The surface this binder covered lay near the C-terminal end of its target, an NADPH-dependent FMN reductase-like domain-containing protein from Verrucomicrobiota. Most of the patch was helical, with a short strand and the tail of the chain alongside, and it mixed charged, small polar and hydrophobic side chains.

The target sequence: MRLLTVCGSLRFRSSNAALLEAFRRVLPATVATEAFAGLGDLPHFNPDLDTEPLPAPVVLWRRAVERADALVISTPEYAHALPGSFKNALDWLVSGTEALSKPVAILHVARGTTWALDSLREVLKTMSARIVDAACVSLPLGSNQTDVETILARPELRMALLSSAESLAEALGQPLGKR

The binder was a 126-residue nanobody, starting from this sequence: EVQLVESGGGLVQAGDSLRLSCTASGRTSSIRITAWFRQAPGKEREFVSVIFLRSGRTDYADSVRGRFSISADSAKNTVYLQMNSLKPEDTAVYYCAVAPRLGVKSLLSRSVYDHWGQGTQVTVSS

Residues are numbered sequentially along each chain, not by an antibody scheme. Every structure here was a computed model, and every binding outcome a prediction drawn from it, not a measurement. Each mutant was built on the running best and compared with it. Initially that was the starting design, which the models could not place reliably on the target.

S55N swapped a small hydroxyl side chain in the binder's CDR2 loop for a larger amide. The serine had no known contacts. For this mutant, predicted affinity fell relative to the running best. Its placement was also uncertain, so contacts offered no explanation.

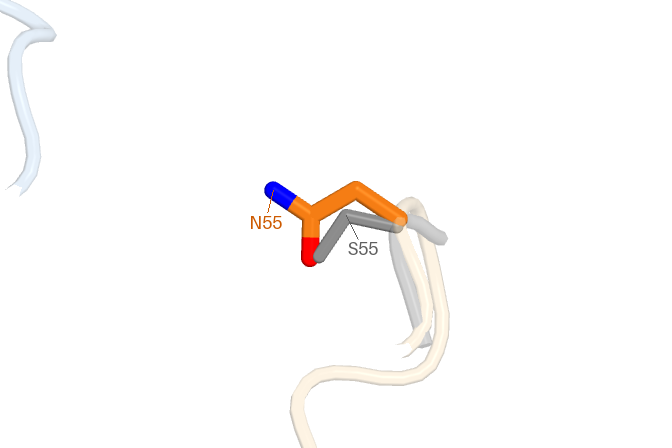
S55N, with the old binder laid onto the new pose and no target residue near enough to draw; close-ups show old side chains in gray, new in orange and target residues in blue. Here and below, any dashes link polar atoms that lie close in one sampled model; some don't hold up in repeat predictions, and the text doesn't count them.

F52R replaced an aromatic ring in CDR2, its partners unknown, with a long, positive side chain. The edit was predicted to disfavor binding. No dependable pose emerged, though losing a hydrophobic surface may have mattered.

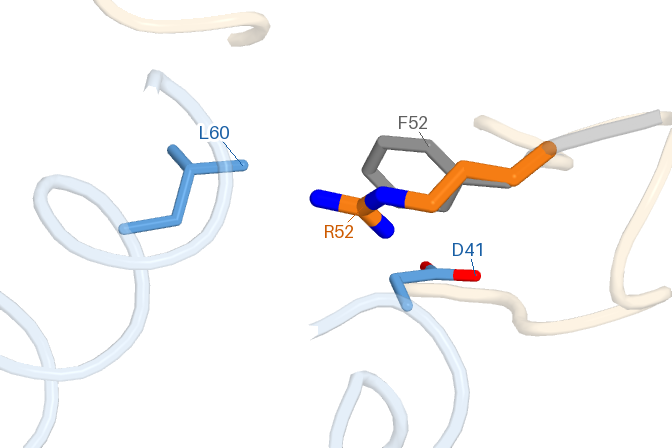
F52R with target Asp41 and Leu60, the old binder laid onto the new pose.

R57K kept the positive charge of a CDR2 arginine with no assignable contacts, but traded its guanidinium for an amine. The models rated this binder inferior to the running best, and its docking remained unsettled.

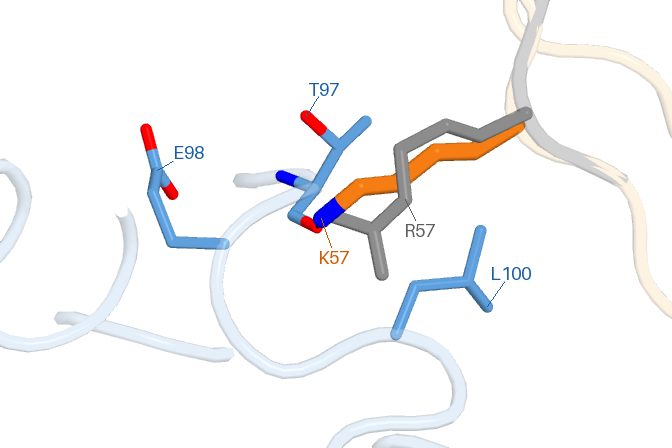
R57K with target Thr97, Glu98 and Leu100, the old binder laid onto the new pose.

F52L/G56D made Phe52 aliphatic and put an acid in place of a flexible CDR2 glycine. Neither original had an established partner. Computed affinity dropped. With two edits and no trustworthy pose, the cost could not be pinned on either.

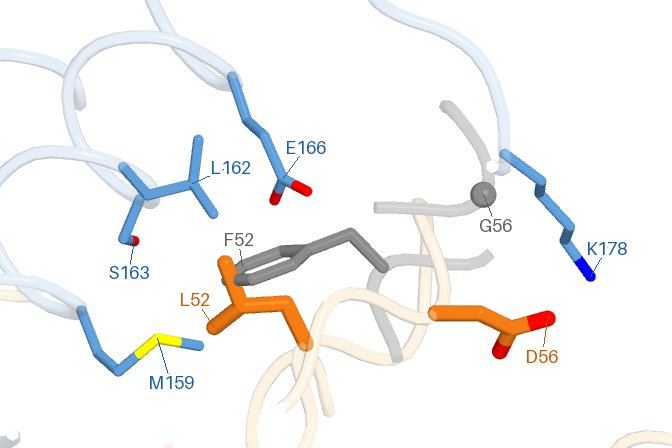
F52L/G56D with target Met159, Leu162, Ser163, Glu166 and Lys178.

R54E reversed the charge of another CDR2 arginine whose contacts were unknown. This worked against modeled binding, and the complex stayed too uncertain to show why.

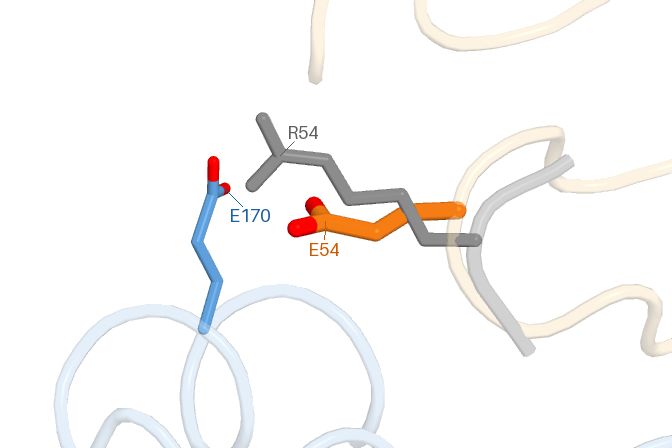
R54E with target Glu170.

R57V exchanged the binder's Arg57, still without defined partners, for a short, branched hydrocarbon. The mutant was expected to bind less well than the running best. Removing the charge in this way did not settle the pose.

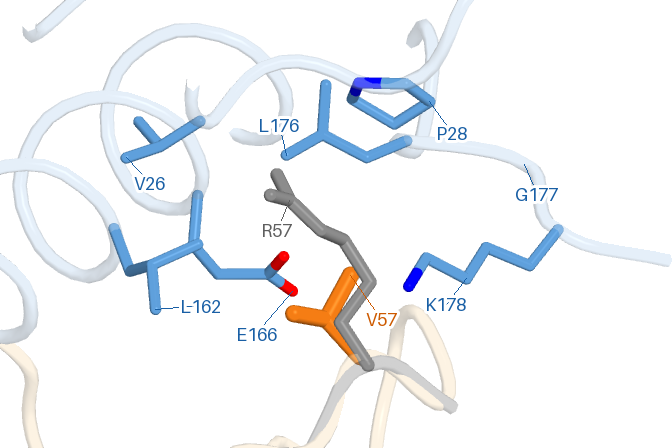
R57V with target residues including Leu162, Glu166, Gly177 and Lys178.

R54K preserved the charge of the binder's unplaced Arg54 while shortening its reach. Predicted affinity declined, again without a reliable pose. Positive charge alone was apparently no substitute for arginine.

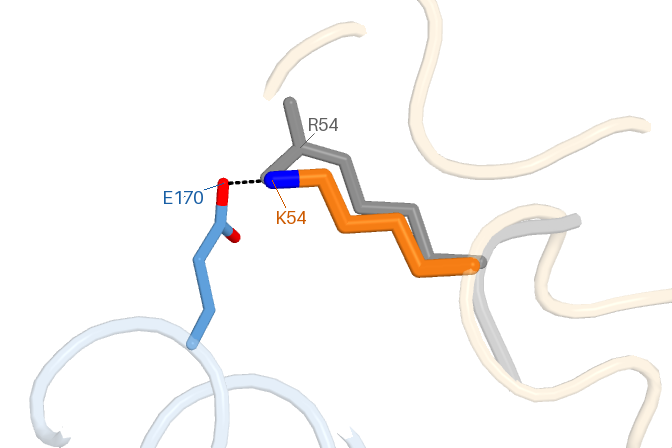
R54K with target Glu170.

L102I moved the branch point of a CDR3 leucine, which had no identified contacts, closer to the backbone. The computed effect on binding was unfavorable. The interface remained unresolved, leaving the cause open.

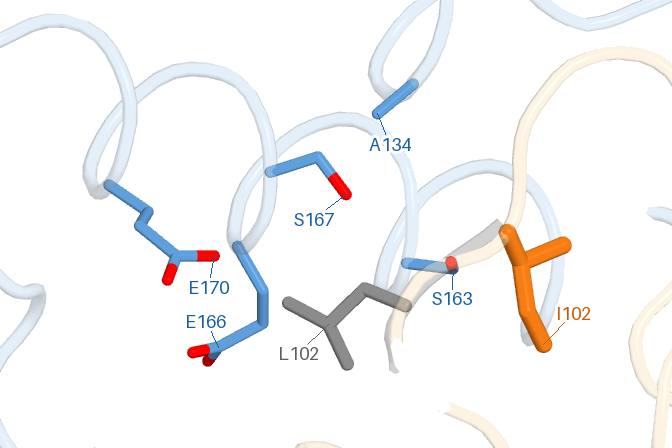
L102I with target Ala134, Ser163, Glu166, Ser167 and Glu170.

R54I stripped both charge and hydrogen-bond donors from the binder's Arg54, whose partners remained unknown. It presumably made a poorer binder than the running best, and gave no firm pose. Arginine had now outperformed an acid, another base and a hydrophobe, hinting that its guanidinium mattered.

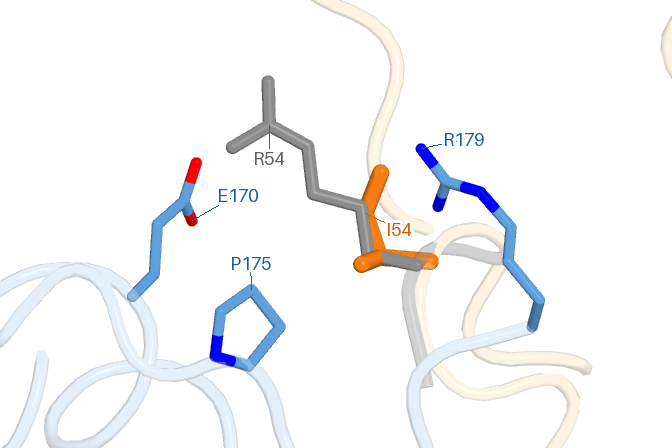
R54I with target Glu170, Pro175 and Arg179.

D59Y put a large aromatic side chain in place of a CDR2 aspartate with no known contacts. Modeled affinity went down, and the mutant's position on the target was too doubtful to suggest a reason.

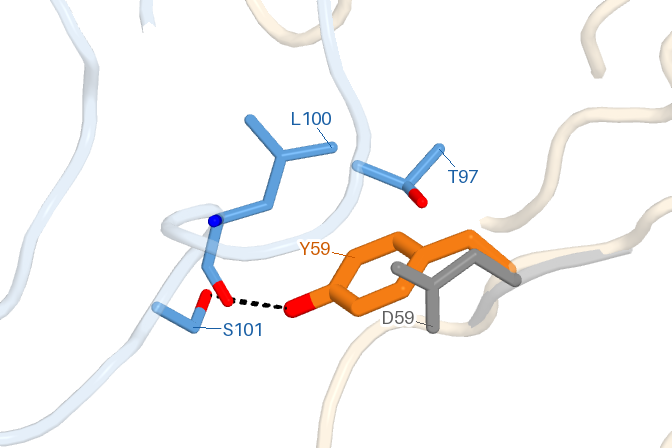
D59Y with target Thr97, Leu100 and Ser101, the old binder laid onto the new pose.

F52Y added a hydroxyl to the binder's Phe52, a ring still lacking a defined partner. Binding was predicted to suffer. Even this modest change fared worse than phenylalanine, for reasons the uncertain docking could not reveal.

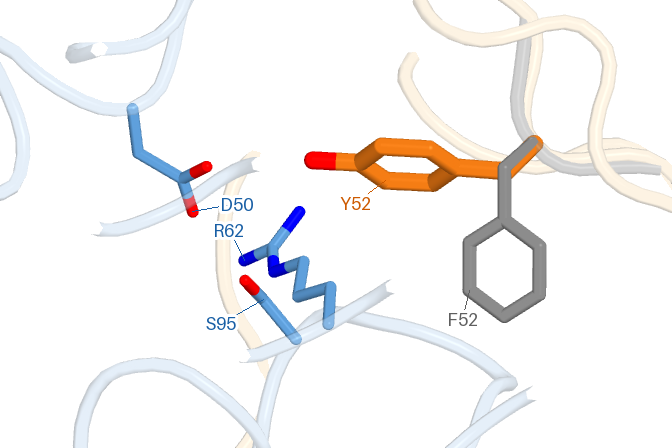
F52Y with target Asp50, Arg62 and Ser95, the old binder laid onto the new pose.

R57N gave the binder a short, neutral amide in place of Arg57, whose contacts were undefined. In predicted binding, the mutant was far superior to the running best and took its place.

The nanobody now had a credible pose. Its Asn57 hydrogen-bonded to the target's Glu166 and to the backbone of Gly177 and Arg179, while also resting against Arg179. An amide can both donate and accept hydrogen bonds, which probably let it link the target's helix and tail. That would fit the other residues tried here: arginine and lysine bring long, positive side chains toward a tail that is already basic, and valine's side chain cannot hydrogen-bond.

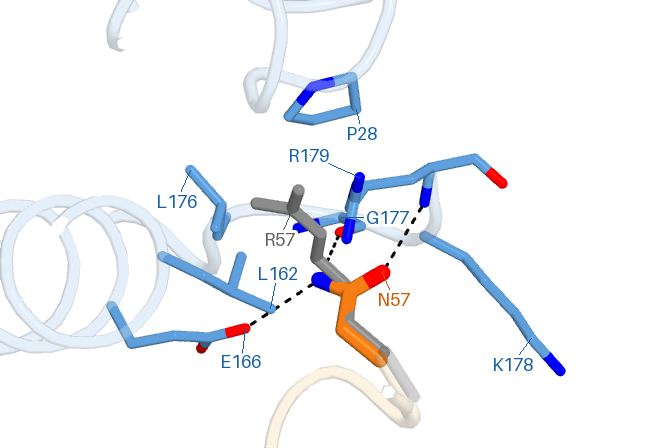
R57N with target residues including Glu166, Gly177, Lys178 and Arg179.

S106F, made on the R57N design, put a bulky ring in CDR3 where a serine had only grazed the target's Glu156. Computed affinity rose sharply, and the mutant became the running best.

Phe106 itself only brushed the target's Ser138, but its neighbors gained contacts. The backbone of binder Val104 hydrogen-bonded to target Ser163, while binder Lys105 hydrogen-bonded to the backbone of target Cys136 and lay against Val137. The benefit therefore seemed largely indirect, with the ring perhaps favoring a loop shape that fitted along the target's strand.

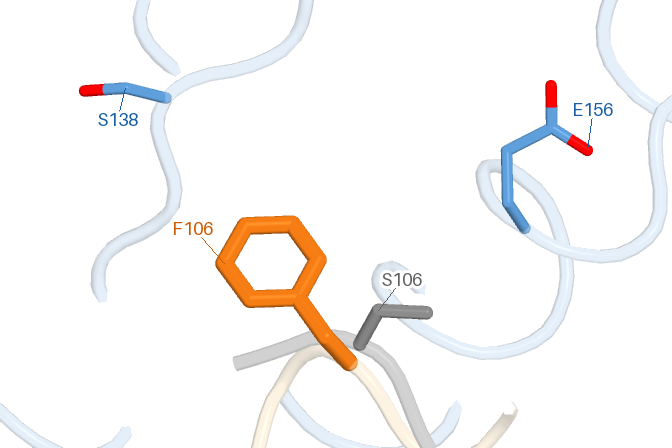
S106F with target Ser138 and Glu156.

A99I/P100E, added to R57N/S106F, enlarged a CDR3 alanine and replaced the adjacent proline with an acid. Neither original residue touched the target consistently. Together the edits favored predicted binding, and both were carried forward.

The new side chains made no lasting target contact either. Farther along the loop, however, binder Leu102 settled against target Ala134, and binder Lys105 against target Ala135 and Ala160. Removing proline's backbone constraint or adding isoleucine's bulk may have reseated CDR3, but the two effects could not be separated.

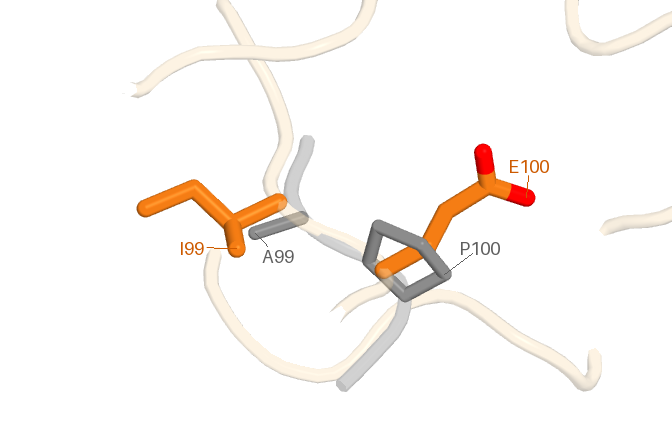
A99I/P100E, with no target residue near enough to draw.

V104T/L108F changed two CDR3 residues. Val104 had bonded through its backbone to the target's Ser163, and Leu108 had nestled against the target's Pro155, Glu156 and Met159. The pair made the binder inferior to the running best in the models.

Thr104 kept the backbone bond, and Phe108 held on to Pro155 and Met159 but lost Glu156. Elsewhere, binder Leu102 gained target Glu166 and lost Ala134, and the backbone of binder Gly103 bonded to target Ser167. Binder Lys105 came away from target Ala135 and Ser163. The loop seemed to have shifted into a poorer fit, though either edit could have been responsible.

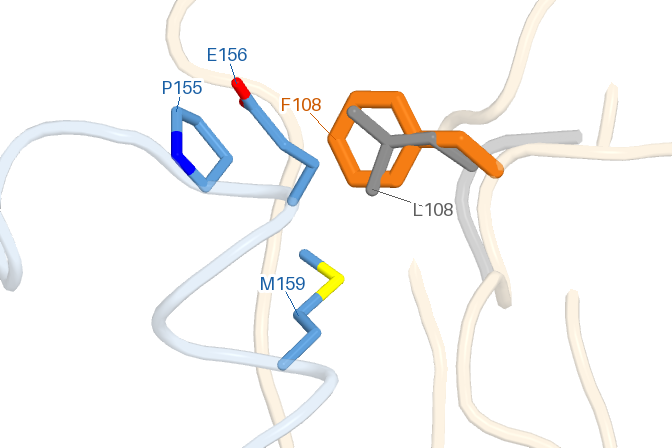
L108F, from the V104T/L108F mutant, with target Pro155, Glu156 and Met159.

L108Y changed only the binder leucine that sat against the target's Pro155, Glu156 and Met159. Expected affinity fell below that of the running best. Tyr108 kept just a glancing contact with Met159. Both aromatic replacements had lost packing, suggesting that a flat, rigid ring suited this stretch of helix less well than a compact, branched chain.

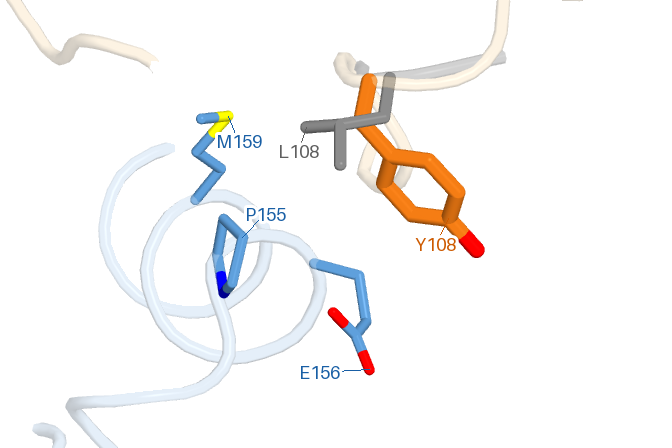
L108Y with target Pro155, Glu156 and Met159.

D59Y was tried again, now in a binder where Asp59 formed a salt bridge with the target's Arg158 and leaned on Met159. The edit strongly disfavored modeled binding.

Tyr59 hydrogen-bonded to Arg158 and lay against both target residues. Binder Leu107 also reached target Met159, while binder Asn57 lost its packing against target Arg179. The added contacts apparently could not repay the loss of a charge pair and the disturbance at Asn57.

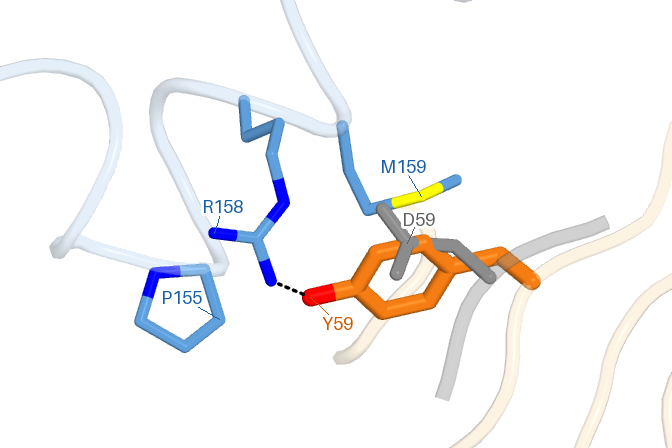
D59Y with target Pro155, Arg158 and Met159.

The best design overall was R57N/A99I/P100E/S106F, predicted to bind far better than the start and modeled with a confident interface.

Its sequence: EVQLVESGGGLVQAGDSLRLSCTASGRTSSIRITAWFRQAPGKEREFVSVIFLRSGNTDYADSVRGRFSISADSAKNTVYLQMNSLKPEDTAVYYCAVIERLGVKFLLSRSVYDHWGQGTQVTVSS

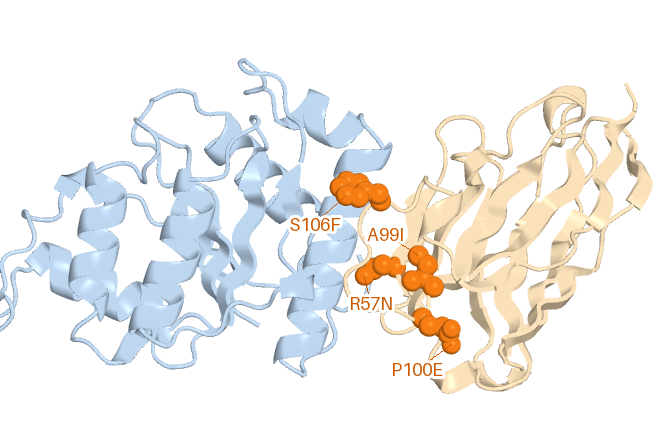
The whole final complex, with the target pale blue, the binder pale orange and the side chains that differ from the start as orange spheres.

For this target, the predictions favored polar anchors around a hydrophobic center. The clearest preference was for a short, neutral amide at binder position 57, joining the target's Glu166 to the backbone of its tail, with binder Ser55 also bonding to Glu166. Complementary charges flanked it: binder Asp59 paired with target Arg158, and binder Arg32 and Arg54 with target Glu170. In the center, binder Phe47 covered target Met159, and binder Phe52 lay on target Leu162, Ser163 and Glu166.

In CDR3, the models favored phenylalanine at 106, which ended up against target Leu139, and leucine at 108 on the start of the target's helix. They also favored a loop shape, obtained with Ile99 and Glu100 together, that seated binder Leu102 on target Ala134 and Ser167. That shape let binder Lys105 bond to the backbone of target Ala134 and Cys136, and preserved the backbone bond from binder Val104 to target Ser163.

The predictions argued against basic side chains or valine at binder position 57, aromatic rings at 108 and, most strongly, tyrosine in place of the acid at 59. They also favored keeping Phe52, Arg54, Ser55 and Leu102, although those were varied only while the pose was uncertain. One possible repulsion went untested: the binder's framework Arg65 sat close to the target's Arg158.